The target is a MOSC domain-containing protein from Wenzhouxiangella sp., and the chain used here may be only one domain of it. MOSC domains take their name from the C-terminal part of molybdenum cofactor sulfurases.

The site is a mostly greasy surface with charged residues around it, built from helices, strands and loops. The binder is a small helical protein of 79 residues. Every structure and every ranking below comes from computation, not from a measurement, so whether any of these designs really binds is unknown.

Target sequence: MLKYVSLLETRAGGGSRQTGARLKDDGTILIEGHDLGPGVDVFLGAGMTEYEWALSIKPPGVRALKMALACDDDVLAALGQRFSGDASADLQPFLDSNDVPYEFWSRLGE

Starting binder sequence: QLSLADLSATELQTFFQKFLNVFDKYDAAIDEKDDNKDEAEELKEALAAMLAYLIPRREEFRKALRSPPPKPPPPPPPQ

The predicted pose of the binder on its target:
Amino acid sequence: MLKYVSLLETRAGGGSRQTGARLKDDGTILIEGHDLGPGVDVFLGAGMTEYEWALSIKPPGVRALKMALACDDDVLAALGQRFSGDASADLQPFLDSNDVPYEFWSRLGE
Amino acid sequence: QLSLADLSATELQTFFQKFLNVFDKYDAAIDEKDDNKDEAEELKEALAAMLAYLIPRREEFRKALRSPPPKPPPPPPPQ
Repeated sequence: MLKYVSLLETRAGGGSRQTGARLKDDGTILIEGHDLGPGVDVFLGAGMTEYEWALSIKPPGVRALKMALACDDDVLAALGQRFSGDASADLQPFLDSNDVPYEFWSRLGE
Repeated sequence: QLSLADLSATELQTFFQKFLNVFDKYDAAIDEKDDNKDEAEELKEALAAMLAYLIPRREEFRKALRSPPPKPPPPPPPQ
């Protein structure tokens, strides 16, 4: 069973961005992002160059997500098909629009 | 009447991710010399528009993105 899919991976001269989705042993999908570099600082100011964030979708939410994706099969593959690259920014709004329950957290760093 | 205090952390995060998408394209376009000159200008204009919205609200963005309850403790450091 696929346990990880990369949704975004960029490296620029001054920074990097990574977003991926993991399927945990308990059936939870964890989507994690790590944004680093000058784009973060331009956005936030004050020397903030690091942004970490995560979405956690428990098994009842995974069932709702599969319905919203019209997916009977590998949910991580379906996420990779629809929400890779620039489209990765649309994943959280998609969860909201389809009433898929999840937990969100984030952290700023210098 | 809406206020910025009514925006959720998830709405702010989505705006941030879209900003970073545009920033990445701008950064790539300025690295590609004259081949992407018109694209770089369009992206610069998009960034300027997003910044114009953002800058008066920047402190609120920082507070919203800094405050979510933390996840359980990180894994232990090595050795």

On the target, V40, V42, F43 and L44 form a greasy patch, and Y51, W53, F104 and W105 add an aromatic one. D35, D86, D90 and D96 bring negative charge, while R17 brings positive charge. The binder's helix 1 runs across much of this surface, helix 2 adds a few greasy contacts near V42 and F43, and helix 3 and the loop after it reach L44, Y51 and the strand around S106.

The first variant combines F to L at position 23 with R to Q at position 66. In the starting design, F23 on helix 1 sits against the target's P38, G39 and V42, and R66, in the loop after helix 3, lies along L108. The variant is predicted to bind far worse, so the starting design remains the best design so far. The model doesn't settle on a trustworthy placement for it, so there are no new contacts to read and the contacts can't say which swap matters more.

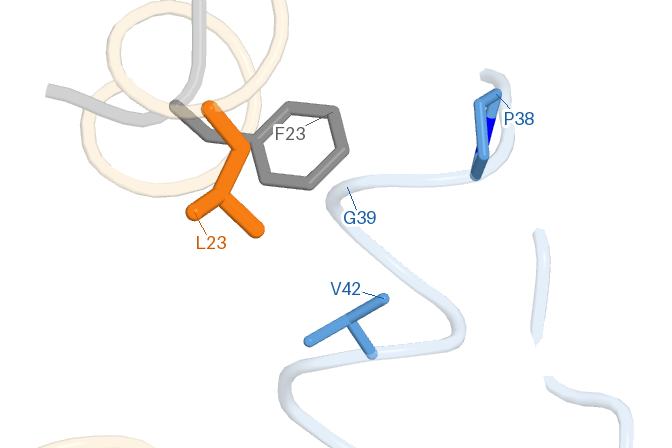
Binder F23 (gray) swapped to L23 (orange), laid onto the earlier design's pose, with target residues P38, G39 and V42 in blue. Here and below, any dashes link polar atoms that lie close in one sampled model; the description keeps to bonds found in a majority of the models.

Next come F to H at position 19 and L to K at position 54. F19 on helix 1 covers the target's V42 and F43, and L54 on helix 2 also rests on F43. This variant is expected to be a much weaker binder, and neither swap is kept. H19 holds F43 but loses V42, and K54 finds no lasting partner. Probably a greasy patch is poorly served by a more polar ring and a charged chain, though the pair can't be separated.

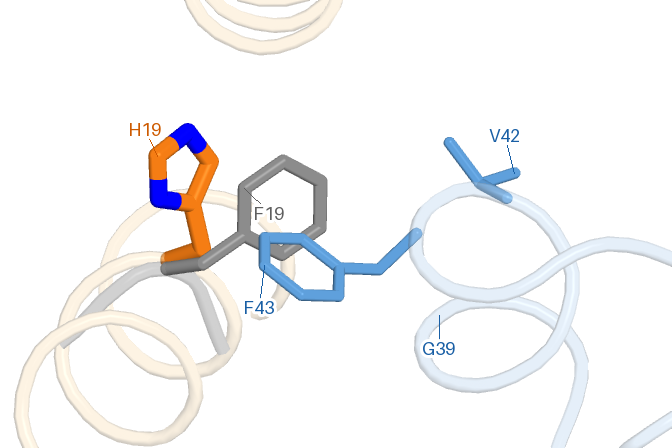
Binder F19 swapped to H19, with target residues G39, V42 and F43.

Another variant takes F to V at position 16 and P to W at position 69. F16, on helix 1, touches V40, F43, L44 and Y51 of the target, while P69, in the tail loop, only grazes W105. Together the swaps are predicted to diminish binding, and the starting design stays in place. V16 keeps F43 and Y51 but no longer reaches V40 or L44, and W69 gains just a light touch on F104. The shorter side chain at 16 likely leaves part of the greasy patch uncovered.

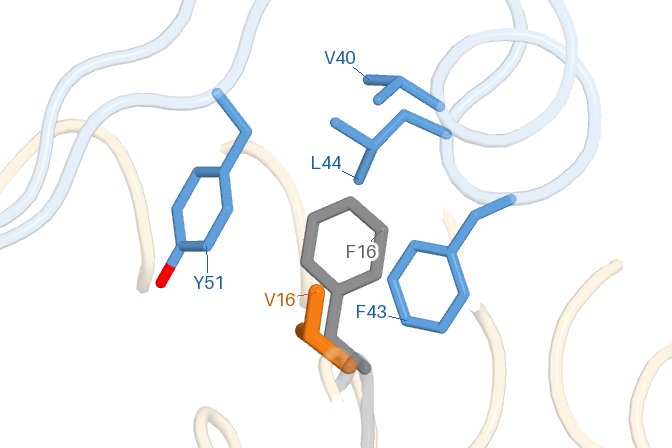
Binder F16 swapped to V16, with target residues V40, F43, L44 and Y51.

Position 16 changes again, this time F to M, alongside T to A at position 10. T10, near the start of helix 1, lies against the target's Q92, Y102 and F104; F16 has the four contacts just described. This variant is predicted to bind more tightly, and both swaps carry forward in the new best design so far. M16 keeps all four of its predecessor's contacts, while A10 keeps only Q92. P69 now rests on W105. A long, flexible, greasy side chain seems to suit position 16, but the gain belongs to the pair.

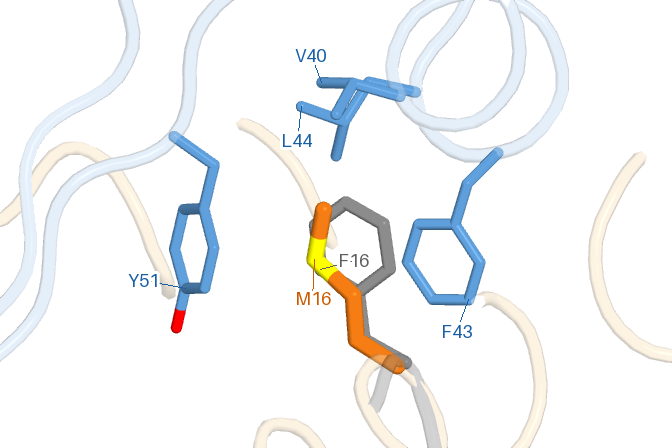
Binder F16 swapped to M16, with target residues V40, F43, L44 and Y51.

On that background, Q becomes H at position 13 and L becomes I at position 54. Q13 on helix 1 hydrogen-bonds to the target's Y51 and also touches W53 and F104; L54 sits on F43. The variant ranks higher, and both swaps are carried forward. H13 and I54 keep every contact of the residues they replace, and A10 regains Y102 and F104. E11 now lies near D96, a pairing of like charges that should not help. An aromatic, still polar H may suit the ring-rich surface around position 13, though the contacts don't show which swap brings the gain.

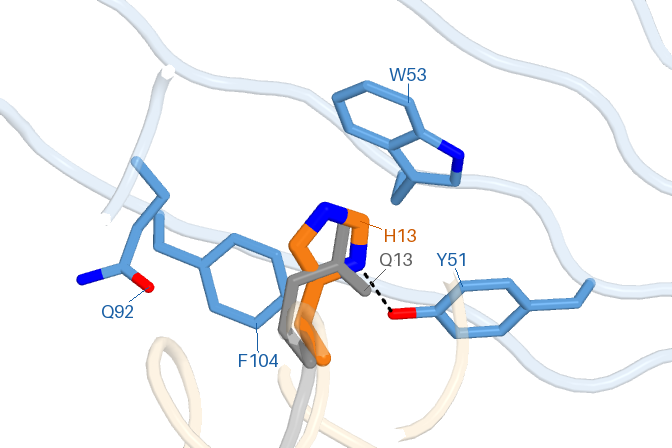
Binder Q13 swapped to H13, with target residues Y51, W53, Q92 and F104.

The next pair is L to K at position 12 and K to E at position 18, both on helix 1. L12 only brushes the target's F43, and K18 forms a salt bridge with D90. The variant ranks level with the best design so far, which is kept. K12 has no lasting contact, and E18 gives up the salt bridge for a light touch on A89. The bridge to D90 may therefore add little, unless the other swap hides its loss.

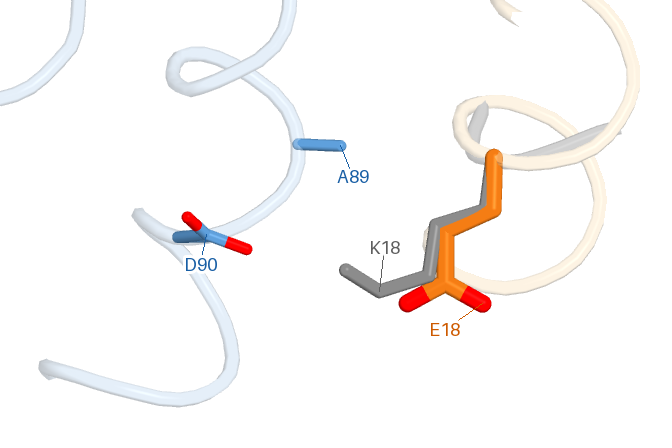
Binder K18 swapped to E18, with target residues A89 and D90.

Position 18 is swapped again, K to M, together with F to W at position 19. K18 brings its salt bridge with D90, and F19 its greasy contacts with V42 and F43. Predicted binding is essentially unchanged, and the two swaps are set aside. M18 merely grazes A89, while W19 keeps both greasy contacts and its side chain adds a hydrogen bond to the backbone of G39. A second large aromatic appears to be accepted at position 19.

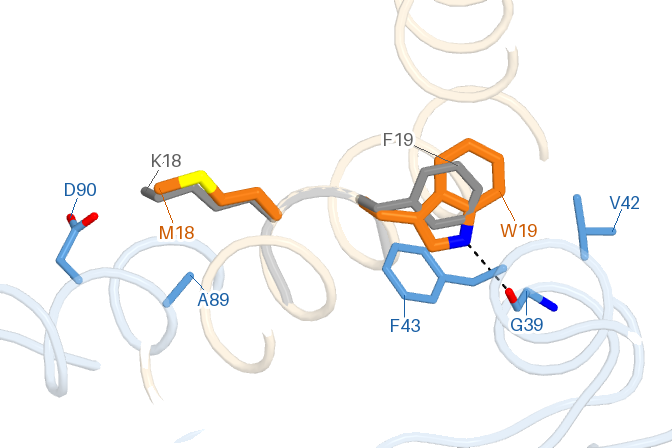
Binder F19 swapped to W19 and K18 swapped to M18, with target residues G39, V42, F43, A89 and D90.

Now Q becomes W at position 17 and L becomes V at position 65. Q17, in the middle of helix 1, hydrogen-bonds to the target's R17 and D35 and lies against W53 and A89. L65, at the end of helix 3, touches Y51 and F104, and its backbone hydrogen-bonds to S106. The variant is predicted to bind far more weakly, and the best design so far stands. W17 gains T19 and S88, including a hydrogen bond to S88, but loses both R17 and D35. V65 keeps its backbone bond and trades F104 for L108. Losing the polar links to a charged pair is the likelier cost.

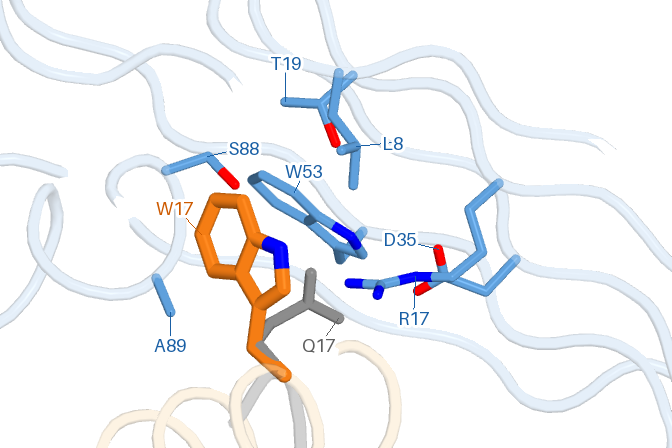
Binder Q17 swapped to W17, with target residues L8, R17, T19, D35, W53, S88 and A89.

A variant with A to L at position 9 and F to H at position 15 follows, again on helix 1. A9 is a small residue against F104, and F15 sits on F43. This one is predicted to bind worse, so neither swap is kept. L9 still meets F104, but A10 loses it; H15 only skims F43, and F61 on helix 3 lets go of F43 too. The more polar ring at 15 probably weakens the greasy contact, with A9L as a possible second cause.

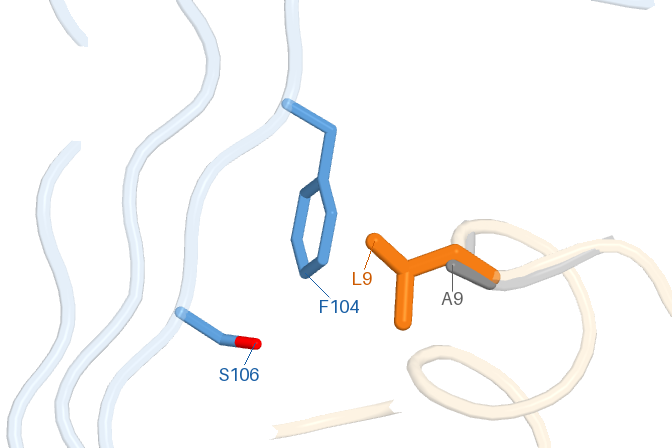
Binder A9 swapped to L9, with target residues F104 and S106.

Then F turns to Q at position 19 and L to M at position 65. F19 covers V42 and F43; L65 touches Y51 and F104 and holds S106 through its backbone. The expected result is a much weaker binder, and the earlier design is retained. M65 keeps all of that and adds L108, whereas Q19 keeps F43 and drops V42. F23 also loses P38. Putting a polar chain on a greasy patch is the more plausible fault.

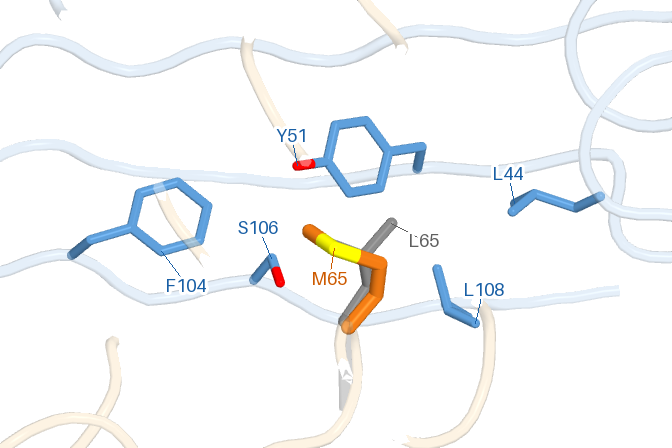
Binder L65 swapped to M65, with target residues L44, Y51, F104, S106 and L108.

Two charge-changing swaps come next, L to K at position 65 and R to E at position 66. L65 has the contacts just given, and R66 lies along L108. The variant ranks far lower and is not carried forward. K65 loses Y51, F104 and the backbone bond to S106, leaving a faint touch on L108, and E66 finds no lasting contact at all. A charged chain in place of a greasy one at 65 likely pulls this end of the binder away from the aromatic patch.

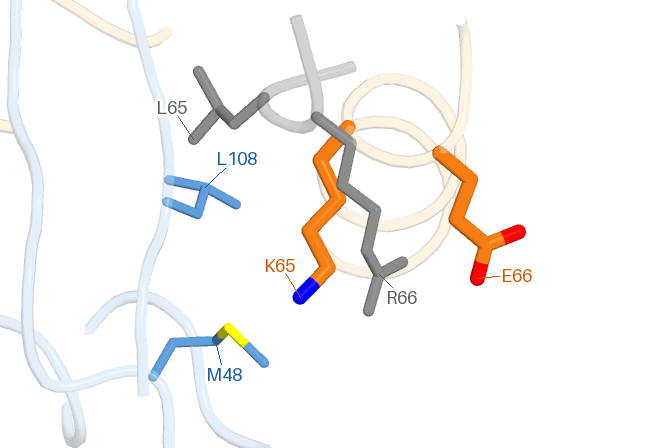
Binder L65 swapped to K65 and R66 swapped to E66, the old binder laid onto the new pose, with target residues M48 and L108.

Position 15 returns, F to H, now paired with R to Y at position 62. F15 rests on F43. R62, on helix 3, hydrogen-bonds through its side chain to the backbone of L44 and stretches over L44, A46, M48 and L108. This variant is predicted to bind much worse, and both swaps are dropped. H15 again just skims F43. Y62 keeps the bond and L44 but loses A46, M48 and L108, and L65 loses its backbone bond to S106. The shrunken greasy contact at both positions may be to blame.

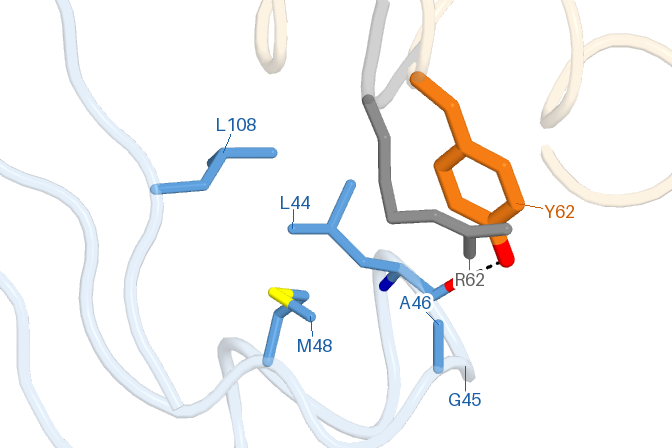
Binder R62 swapped to Y62, with target residues L44, G45, A46, M48 and L108.

The next variant has H to L at position 13 and D to Y at position 24. H13 hydrogen-bonds to Y51 and touches W53 and F104, while D24, further along helix 1, makes a salt bridge with R17. It is expected to be a weaker binder, so H13 and D24 stay. L13 keeps its three neighbours but not the hydrogen bond. Y24 gains A12 and G39, with a side-chain hydrogen bond to the backbone of G39, yet gives up the salt bridge. Lost polar pairing is a fair reading, though either swap could supply it.

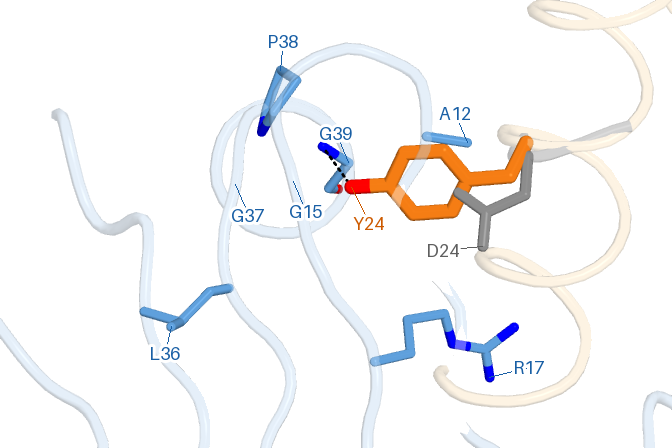
Binder D24 swapped to Y24, with target residues A12, G15, R17, L36, G37, P38 and G39.

At position 14, T becomes L, and at position 27, D becomes E. T14 on helix 1 hydrogen-bonds to Q92 and touches P93; D27, near the end of the same helix, barely reaches A12. The ranking hardly moves, and the best design so far is unchanged. L14 loses the hydrogen bond but rests on both Q92 and P93, and E27 lightly adds G13 and P38. Greasy contact may make up for the lost bond at position 14.

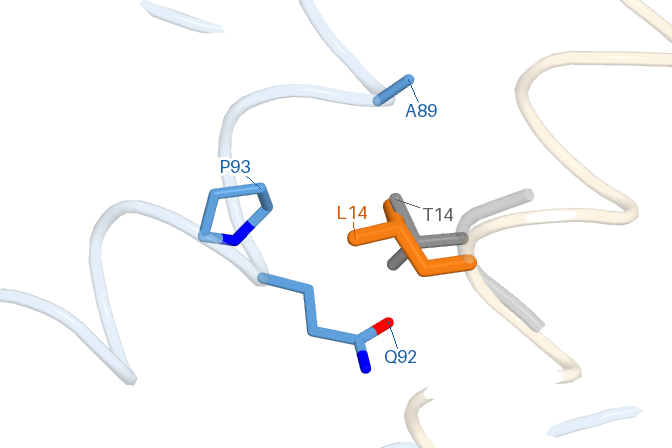
Binder T14 swapped to L14, with target residues A89, Q92 and P93.

Position 17 is tried once more, Q to F, with N to Y at position 21. Q17 links to R17 and D35; N21, one turn along helix 1, hydrogen-bonds to R17 and, through its side chain, to the backbone of D86. The pair is predicted to diminish binding severely and is discarded. F17 touches W53, S88 and A89, and Y21 still lies against D86, but every one of those hydrogen bonds is gone. Greasy rings seem a poor exchange for polar contacts with a charged part of the target.

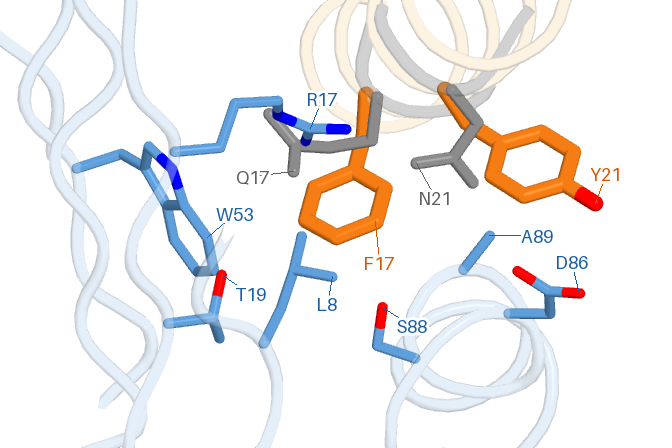
Binder Q17 swapped to F17 and N21 swapped to Y21, with target residues L8, R17, T19, W53, D86, S88 and A89.

Another variant joins A to D at position 10 with R to M at position 58. A10 nestles against Q92, Y102 and F104, and R58, on helix 3, hydrogen-bonds through its side chain to the backbone of V42 and F43 while touching L44 and G45. It is predicted to bind far more weakly, and A10 and R58 remain. D10 only grazes its old neighbours, and M58 makes no lasting contact. F23 and F61 lose greasy contacts as well. M58 can't replace the hydrogen bonds of R58, which probably counts, but D10 may share the cost.

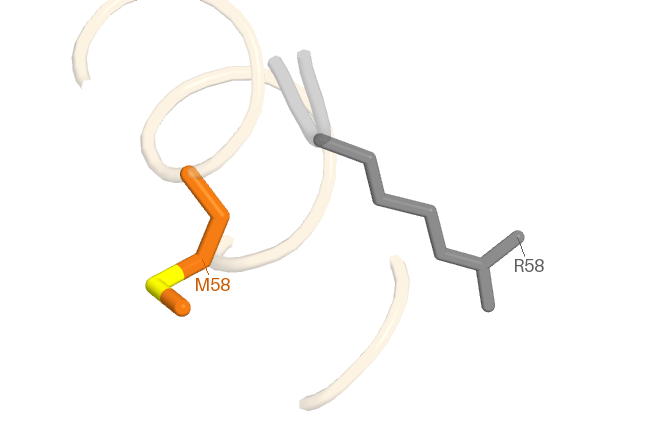
Binder R58 swapped to M58, the old binder laid onto the new pose, with no target residue close enough to be drawn.

M to D at position 16 is then combined with P to Q at position 70. M16 covers V40, F43, L44 and Y51, and P70, in the tail, skims E103. The variant ranks far below the best design so far, which is kept. D16 holds F43 and Y51, loses V40 and L44, and comes near D35, which is also negative. Q70 has no lasting contact. A charge on the greasy patch, close to a like charge, is the probable reason.

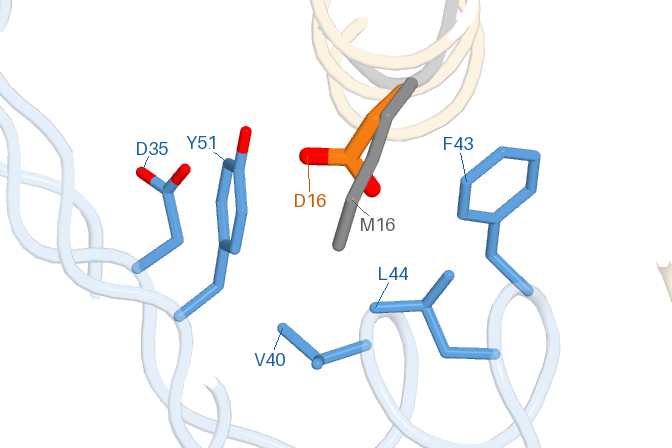
Binder M16 swapped to D16, with target residues D35, V40, F43, L44 and Y51.

F to I at position 19 comes with R to T at position 58. F19 covers V42 and F43, and R58 makes its hydrogen bonds to the backbone of V42 and F43. This variant is predicted to bind worse, and neither swap is adopted. I19 keeps F43 without V42. T58 touches F43, L44 and G45 but makes neither hydrogen bond. Losing those bonds and some greasy cover fits the result, without showing which weighs more.

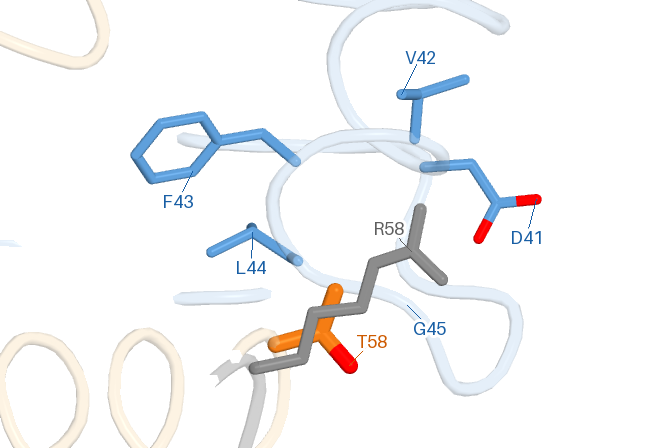
Binder R58 swapped to T58, with target residues D41, V42, F43, L44 and G45.

The overall best is therefore the design carrying T10A, Q13H, F16M and L54I, which is predicted to bind far more tightly than the starting design.

Final binder sequence: QLSLADLSAAELHTFMQKFLNVFDKYDAAIDEKDDNKDEAEELKEALAAMLAYIIPRREEFRKALRSPPPKPPPPPPPQ

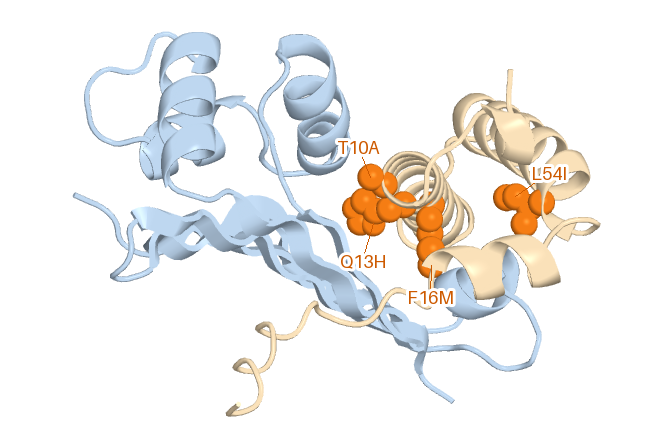
The whole final complex, with the target in pale blue, the binder in pale orange and the side chains that differ from the start shown as orange spheres.

What the predictions favor is a greasy helix 1 face with polar residues at set places. At position 19, a large aromatic works best against V42 and F43: F and W rank alike, while every variant with H, Q or I there loses V42 and ranks lower. F15 also looks worth keeping, since both variants with H15 fall. Position 16 wants a long greasy side chain that spans V40 to L44; M sits in an improved pair, while V and D both come with losses. F23 appears valuable too, though its one test also changes R66.

Polar chains matter where the target offers charge or open backbone. Q17 should stay, because both W and F there lose R17 and D35 and rank far lower. N21 and D24 also engage R17, but their swaps always came with others. On helix 3, R58 reaches the backbone of V42 and F43, and neither M nor T replaces that. R62 likewise holds the backbone of L44, with the same doubt about its partner swap. At position 65, a greasy chain fits Y51 and F104 and K does not; V and M keep the backbone bond to S106, and their variants' poor rankings may come from the partner swaps.

Near F104, small A10 and polar, aromatic H13 belong to the best design, though each arrived with another swap. Positions 12, 14 and 18 look more forgiving, and the salt bridge from K18 to D90 seems dispensable. The main things to avoid are charge on the greasy patch, negative side chains near D35 or D96, and greasy rings in place of Q17.